# Designing an antibody against a DUF4440 protein

The target, a DUF4440 domain-containing protein from Gammaproteobacteria: MKISSNLSLMRKEWCNAFYTLNIEQLDYLEADWFFSTNGIKFMYKKNQLHKLSVLRGQDASAFSQHKRTESNVEVRELGNLAAVSGVAFIVTPQGSKQINFVESWIKINDSWKLQFQSFEGEG

The starting antibody Fv: VH: QVQLVQSGAEVKKPGASVKVSCKAFGYIFTSRNIHWVRQAPGQGLEWVGWIDPGSGETNYAQKFQGRVTMTRDTSISTAYMELSRLRSDDTAVYYCARGASLDIYHPGFGYWGQGTMVTVSS VL: DIQMTQSPSSVSASVGDRVTIACRASQSIDYDLNWYQQRPGKAPQLLIYAADELVSGVPSRFSGSGSGTDFTLTINSLQPEDFATYYCQQRYDIPTTFGGGTKLEIK

A model of the two together, with the target as the first chain:
């Protein structure tokens, strides 16, 4: 049974941690230099985790109704590096949105860590 | 469409308590926290606290700790804020508010009740 | 607590003018700053989030800028309906705090 450390599993673990506001698991899954960006604004790891911690303290159920699905997922793996691209569909009680994304992952000590996310789509 | 509807104006004497209600429409009441914000006449906005309607968990600004109690009744989708030992400087409009937008990193208060005037006078 | 300081506290302007309102945080809040408009007798309305993102339906004459500690709200070509009080708010840290407000009055 191949459950641990493969990239597909780590991607699913990251999403689960994000939507359940599991700050400790996000910290583990993200590289120390993690950031996300839409090309204009950057959310660095420290600020992301701080913001999500504040949100958990103010609205812990904020993401409980979010549904994420993905399509056109492509993985390019080279040694300890991987790029993942695709389309995410996020449905909430307030509406839905489609996000084109690219992610970069790096394997450190046999564990995949998310390096950054870049996305394009409406907010 | 999301709507927050508050109870009517109250006139109270110093030392009394007031309980303001906020009924939620157009979304799953337990899915988002309800924040309370007050505004004294001619003054700015002051955050009072929040309640998580799902769990009943609360968080209060330090200034109100010990005098405010936030509750909810999920069967009627209604949040409550009770402020005790009222003073004249508690005279304000009290708003309930909910976070807005799909941008989960930067939620502002996108939905507000109409406000409830609470007047504390001898 | 993070203190939010708005300036000026009031401004008089004419229809068609350009108005700039400042908001300063006592420590860095990255870009976690919201702007609200409050018309007399009404609840506040969210205009801008994340320092510079307009809420859907807000006229394009409104814009926001800044990051860190210094932020501005700009209204280009002021309209009669823009005479209101404007508040900034940080949501970077608990407790969330508001600026003292800027009242925009007709000259």
């Amino acid at each position: 049974m191949k459950i641990s450390s493969n990239l597909s599993l780590m991607r699913k673990e990251w999403c689960n941690a994000f939507y359940t506001l599991n700050i400790e698991q996000l910290d583990y899954l993200e590289a120390d230099w993690f950031f996300s960006t839409n090309g204009i604004k950057f959310m660095y790891k420290k600020n992301q985790l701080h913001k999500l911690s504040v949100l958990r303290g103010q609205d812990a159920s904020a993401f409980s109704q979010h549904k994420r699905t993905e399509s056109n997922v492509e993985v390019r793996e080279l040694g300890n590096l991987a790029a993942v691209s695709g389309v995410a569909f996020i449905v909430t009680p307030q509406g839905s949105k489609q996000i084109n994304f690219v992610e970069s992952w790096i394997k450190i000590n046999d564990s995949w860590k998310l390096q950054f996310q870049s996305f394009e789509g409406e907010g | 469409q999301v709507q927050l509807v508050q109870s009517g104006a109250e006139v109270k004497k110093p030392g009394a308590s007031v309980k303001v209600s906020c009924k939620a429409f157009g979304y799953i009441f337990t899915s988002r926290n309800i924040h309370w914000v007050r505004q004294a006449p001619g003054q700015g906005l002051e955050w009072v606290g929040w309640i998580d309607p799902g769990s009943g968990e609360t968080n209060y600004a330090q200034k109100f700790q010990g005098r405010v109690t936030m509750t909810r009744d999920t069967s009627i989708s209604t949040a409550y804020m009770e402020l005790s030992r009222l003073r004249s400087d508690d005279t304000a409009v009290y708003y309930c508010a909910r976070g807005a937008s799909l941008d989960i990193y930067h939620p502002g208060f996108g939905y507000w009740g109409q406000g409830t005037m609470v007047t504390v006078s001898s | 607590d993070i203190q939010m300081t708005q300036s000026p506290s009031s401004v008089s302007a004419s229809v068609g003018d350009r108005v700039t309102i400042a908001c300063r945080a006592s420590q860095s809040i990255d870009y976690d700053l919201n702007w609200y408009q409050q018309r007399p007798g009404k609840a506040p309305q969210l205009l801008i989030y994340a320092a510079d993102e307009l809420v859907s339906g807000v006229p394009s004459r409104f814009s926001g800028s800044g990051s860190g500690t210094d932020f501005t709200l700009t209204i280009n070509s002021l309209q009669p309906e823009d005479f209101a009080t404007y508040y900034c708010q940080q949501r970077y840290d608990i407790p969330t705090t508001f600026g003292g407000g800027t009242k925009l009055e007709i000259k």

Antibody residues carry the prefix H: (heavy chain) or L: (light chain), and target residues have none. Numbering is sequential along each chain and follows no antibody scheme.

The site centers on a helical stretch from N47 to Q58 and the loop after it. CDR-H3 meets the hydrophobic F18, M43, L52 and F63, the other heavy-chain loops gather around G57, Q58 and D59, and the light chain faces K41, H50 and K51.

All structures and outcomes here are computed, so they are plausible estimates and not measurements. Each trial edits the parent, meaning the best design so far.

## H:I28M, H:R32K and H:L102F

H:I28 grazes Q65, H:L102 brushes T92 and S96, and H:R32 lies against A62 and forms a salt bridge with D59. What follows from H:I28M, H:R32K and H:L102F together?

The variant scores below the parent and is dropped. It cannot be placed reliably on the target, so its contacts are unknown. Lysine keeps the charge but may pair with D59 less well than arginine, though no edit can be singled out.

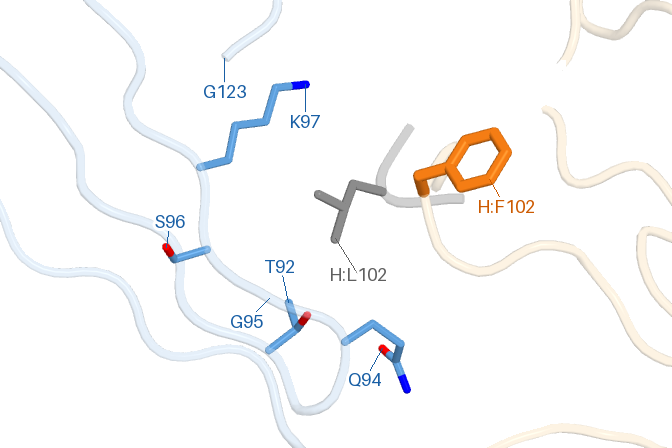
H:L102F near T92, Q94 and S96, with the old side chain gray, the new one orange and target residues blue. In every panel, a dashed line is a polar contact in that particular model; a bond that most other predictions lack is treated as absent in the text.

## H:Y105F

In CDR-H3, H:Y105 rests against F18, M43 and L52 and hydrogen-bonds to Q48. What happens when H:Y105F removes its hydroxyl?

Predicted affinity falls, and the parent stays. Phenylalanine cannot make the bond to Q48, which may matter in this parent, but there is no dependable structure to confirm it.

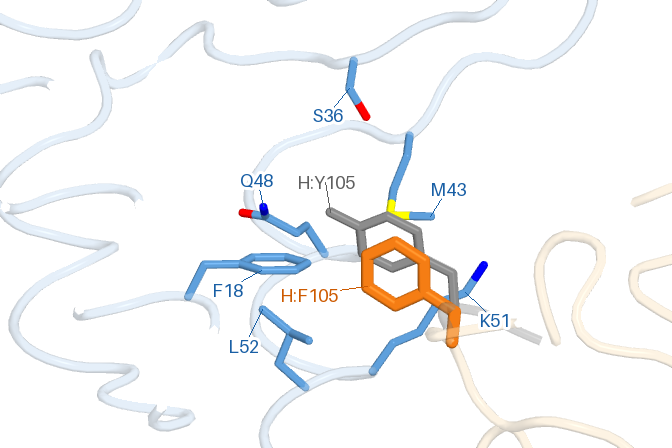
H:Y105F among F18, M43, Q48 and L52.

## H:R32H, L:R91M and L:I94E

H:R32 pairs with D59, while in CDR-L3, L:R91 hydrogen-bonds to Q58 and L:I94 touches V54 and Q58. How do H:R32H, L:R91M and L:I94E fare?

They are expected to hurt and are not kept. The binding geometry is uncertain. Histidine, being mostly neutral, could forfeit the salt bridge, and glutamate could sit poorly beside the nonpolar V54.

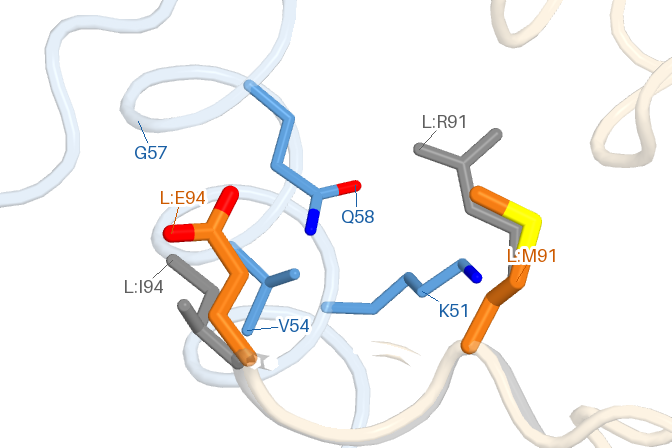
L:I94E and L:R91M, laid onto the parent's pose, near K51, V54, G57 and Q58.

## H:W50S, L:D52Y and L:I94Q

H:W50 in CDR-H2 covers G57 and Q58 and hydrogen-bonds to the G57 backbone. L:D52 in CDR-L2 pairs with K41, and L:I94 meets V54 and Q58. What do H:W50S, L:D52Y and L:I94Q do?

This set scores below the parent and is discarded. No trustworthy placement emerges, but giving up a broad ring, a negative charge or a hydrophobic contact could each contribute.

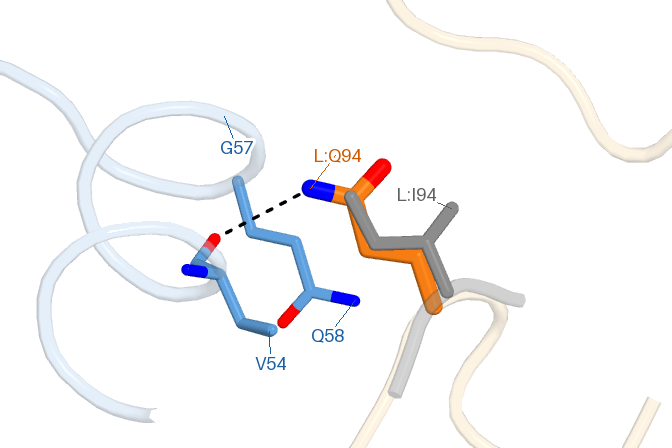
L:I94Q beside V54, G57 and Q58.

## H:S101L, L:Y31D and L:R91M

H:S101 in CDR-H3 has no lasting target contact, L:Y31 in CDR-L1 leans on K41, and L:R91 bonds to Q58. What comes of H:S101L, L:Y31D and L:R91M?

Predicted affinity rises, and this variant becomes the parent. H:L101 settles against L55 and F63, L:D31 and its neighbor L:D32 form salt bridges with K51, and H:Y105 also meets that lysine. L:M91 only skims V54 and Q58, and the backbone bond from L:A50 to K41 is lost. Hydrophobic burial and better charge pairing plausibly outweigh the losses, although each edit's share is unknown.

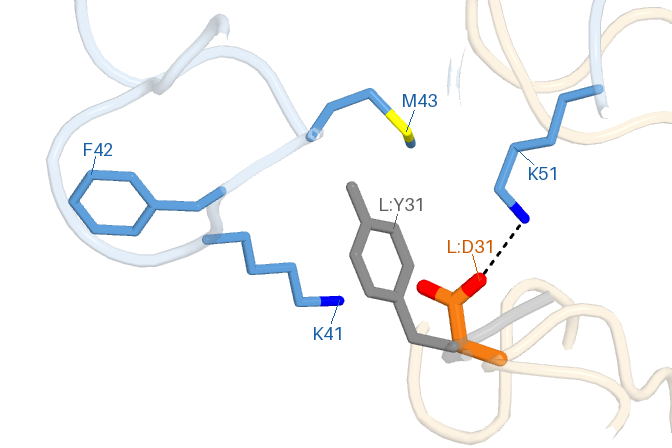
L:Y31D near K41, M43 and K51.

## H:I104F

In this parent, H:I104 of CDR-H3 rests on F18. How does an aromatic ring, H:I104F, compare?

It scores far above the parent and is carried forward. H:F104 reaches F18, Y19, F63, H66 and I90. Elsewhere, H:R32 closes against D59 and L:D30 hydrogen-bonds to N47. The large, flat ring probably fills an aromatic pocket that isoleucine only partly occupies.

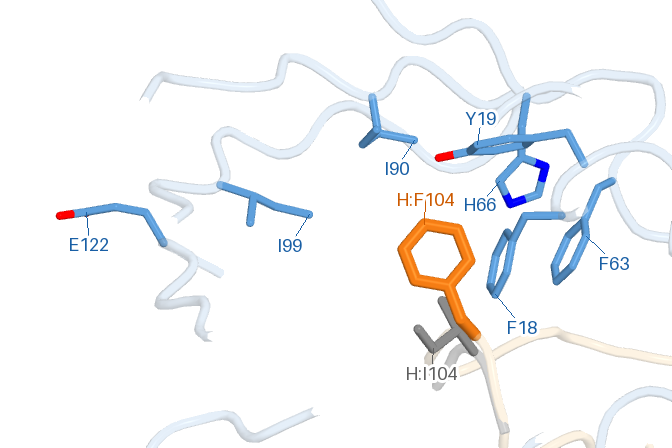
H:I104F among F18, Y19, F63, H66 and I90.

## H:W50H

H:W50 still lies over G57 and Q58, bonded to the G57 backbone. What is the effect of the smaller ring in H:W50H?

The edit is expected to hurt, so tryptophan remains. Histidine keeps the hydrogen bond and the Q58 contact but no longer covers G57. H:R32 trades its close fit against D59 for a bond to the A62 backbone, and L:D93 bonds to the target's H50. Tryptophan's breadth seems to count in addition to its hydrogen bond.

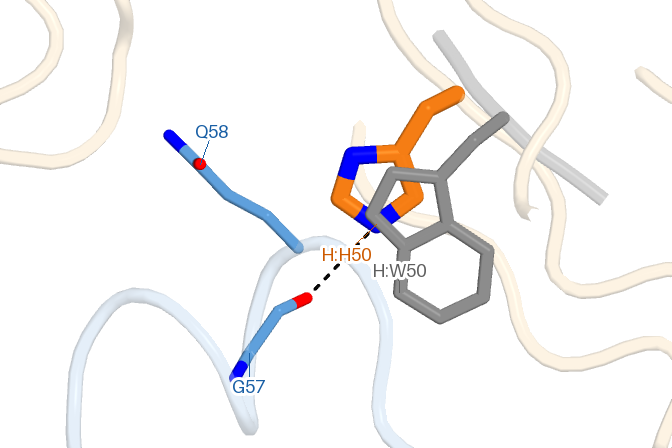
H:W50H beside G57 and Q58.

## H:G99L

H:G99, at the start of CDR-H3, makes no consistent contact with the target. What does adding a side chain through H:G99L do?

Predicted affinity rises, and the edit joins the parent. Leucine only brushes Q58 and D59, but H:H35 gains a hydrogen bond to the Q58 backbone. The benefit may be indirect, with leucine filling space or steadying the loop and its neighbors.

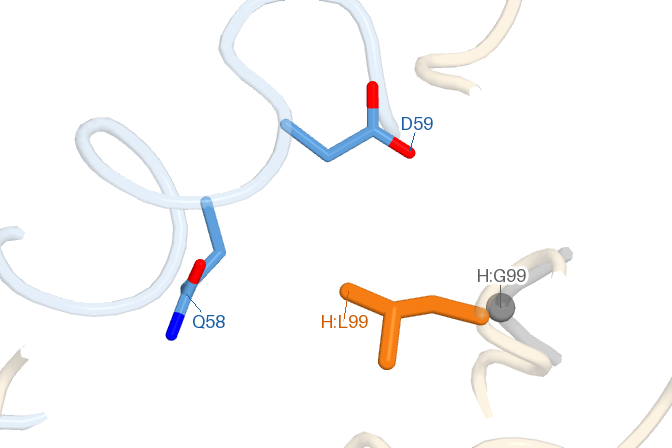
H:G99L near Q58 and D59.

## H:I28Q, H:Y111Q and L:D32S

H:I28 and H:Y111 lightly touch Q65 and Q94, respectively, while L:D32 pairs with K51. Where do H:I28Q, H:Y111Q and L:D32S leave the design?

It scores about level with the parent, which is retained. H:Q28 hydrogen-bonds to Q65 and H:H106 to K51. However, L:S32 loses the salt bridge, H:Q111 leaves the target, and H:R32 fits less closely against D59. These gains and losses may cancel, or each may be small.

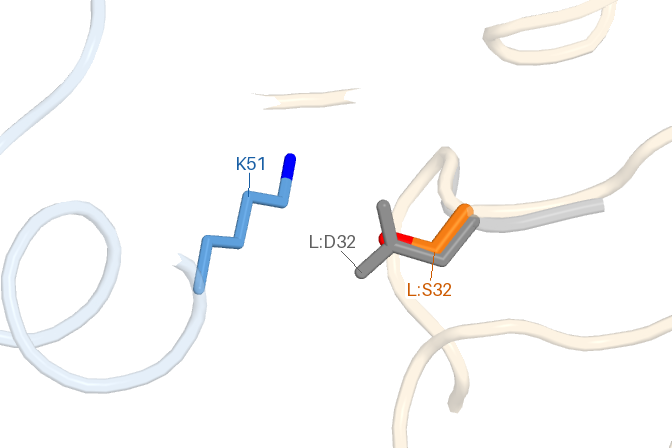
L:D32S beside K51.

## L:E53K

L:E53 in CDR-L2 forms a salt bridge with K41. What if L:E53K reverses its charge?

Predicted affinity is essentially unchanged, and glutamate stays. The new lysine puts a positive charge near K41, but L:D31 picks up a salt bridge to K41. Nearby acidic residues appear able to cover for one another.

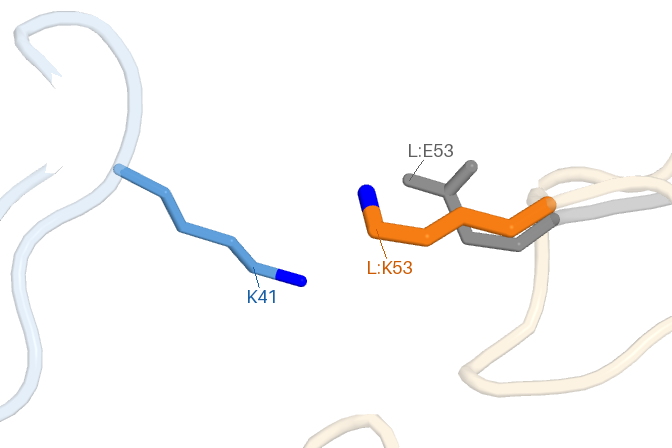
L:E53K beside K41.

## H:Y111W

At the end of CDR-H3, H:Y111 just reaches Q94. Does the larger ring of H:Y111W make a difference?

It is expected neither to help nor to hurt, and is not adopted. Tryptophan lies more fully against Q94, but covering a polar loop residue at the rim probably offers little.

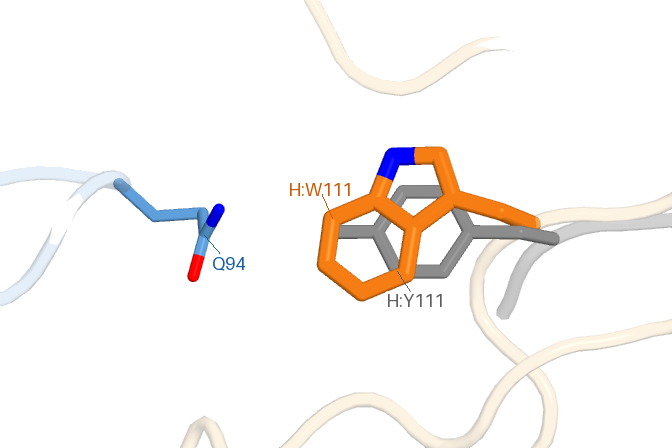
H:Y111W beside Q94.

## H:Y105T

H:Y105 now contacts F18, M43, K51 and L52 and bonds to Q48. How does the much smaller side chain of H:Y105T do?

The variant scores about the same, so the parent stands. Threonine keeps M43, K51 and L52 but gives up F18 and Q48, while H:H106 and L:D32 close in on K51. The Q48 bond thus looks dispensable here, despite the earlier result for H:Y105F. The parents differ, and the contacts added since may make this position more forgiving.

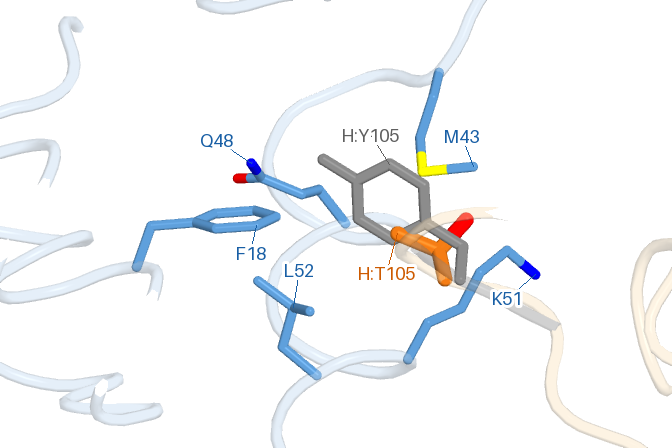
H:Y105T with F18, M43, Q48, K51 and L52.

## H:R32Y, H:Y105A and L:Y92L

H:R32 pairs with D59, H:Y105 spans the patch around M43 and L52, and L:Y92 meets the target's H50 through packing and a backbone hydrogen bond. What results from H:R32Y, H:Y105A and L:Y92L?

Predicted affinity falls sharply, and the edits are rejected. The antibody shifts on the target. H:Y32 retains only A62, H:A105 touches F63, and L:L92 meets H50 without the bond. H:W50 loses its packing against G57 and Q58, H:F104 leaves F18 and gains N38 and M43, and H:I28 settles on Q65. Removing several supports at once probably unseats the rest.

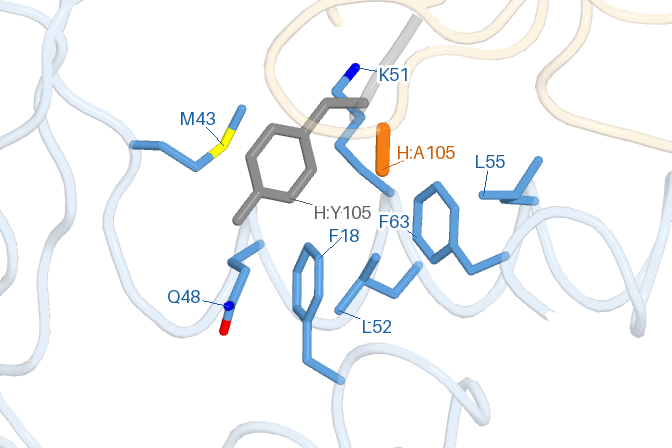
H:Y105A with F18, M43, Q48, L52 and F63.

## H:L99A, H:F104M and L:Y92L

H:L99 skims Q58 and D59, H:F104 occupies the pocket around F18, and L:Y92 holds the target's H50. How do H:L99A, H:F104M and L:Y92L compare?

Together they score far below the parent, which stays. H:A99 loses touch with the target, H:H35 lets go of Q58, and H:P107 leaves L55. Methionine reaches F18, Y19 and F63 but misses H66 and I90, while L:L92 touches H50 and K51 without the backbone bond. New links from L:D31 to K41 and L:D93 to H50 evidently do not compensate. The losses fit the earlier single edits at H:99 and H:104, but the blame cannot be divided.

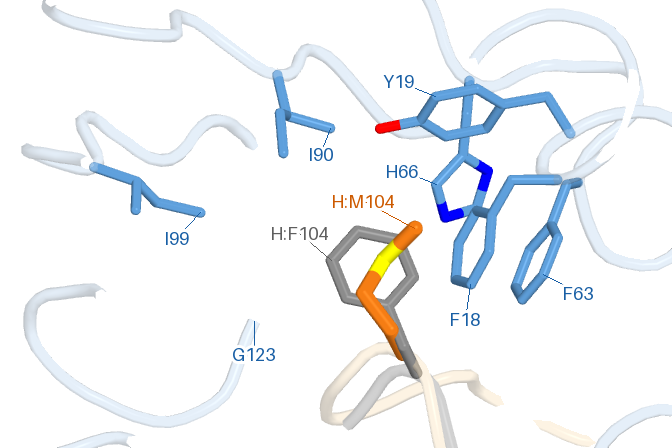
H:F104M among F18, Y19, F63, H66 and I90.

## H:H106Y

H:H106 in CDR-H3 makes glancing contact with K51. What does H:H106Y change?

Predicted affinity holds steady, and histidine is kept. Tyrosine rests against M43 and K51, but L:D30 loses a salt bridge to K51, which may offset the added packing.

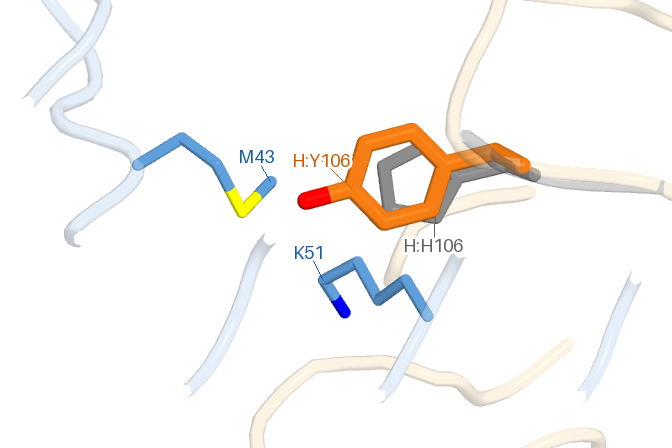
H:H106Y near M43 and K51.

## The design with H:G99L, H:S101L, H:I104F, L:Y31D and L:R91M

The best design overall: VH: QVQLVQSGAEVKKPGASVKVSCKAFGYIFTSRNIHWVRQAPGQGLEWVGWIDPGSGETNYAQKFQGRVTMTRDTSISTAYMELSRLRSDDTAVYYCARLALLDFYHPGFGYWGQGTMVTVSS VL: DIQMTQSPSSVSASVGDRVTIACRASQSIDDDLNWYQQRPGKAPQLLIYAADELVSGVPSRFSGSGSGTDFTLTINSLQPEDFATYYCQQMYDIPTTFGGGTKLEIK

It scores far above the starting antibody, and its interface is predicted with confidence.

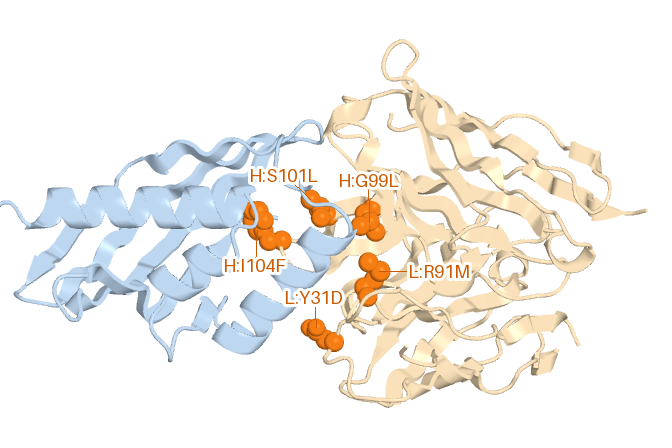
The whole final complex, with the target pale blue, the antibody pale orange and side chains that differ from the start as orange spheres.

## What does this target want from a binder?

The predictions most clearly favor hydrophobic bulk at particular places in CDR-H3. Phenylalanine at H:104 suits the pocket of F18, Y19, F63, H66 and I90, and leucine at H:99 is preferred to glycine beside Q58. Leucine at H:101 covers L55 and F63, though it is tested only together with L:Y31D and L:R91M.

Around G57 to D59, they favor tryptophan at H:50, with hydrogen bonds from H:N33 and H:H35. Arginine at H:32 and tyrosine at L:92 look worth keeping, since every combination that replaces either scores below its parent. The best design also faces K41 and K51 with acidic residues at L:30 to L:32, L:52 and L:53, where losing an individual salt bridge can be tolerated.

The predictions argue against shrinking H:50, using a smaller aliphatic side chain at H:104, or removing several supporting contacts together. H:105 accepts tyrosine or threonine in the final design, whereas phenylalanine is expected to hurt in the starting one. Larger rings at H:106 or H:111 add contact without raising predicted affinity.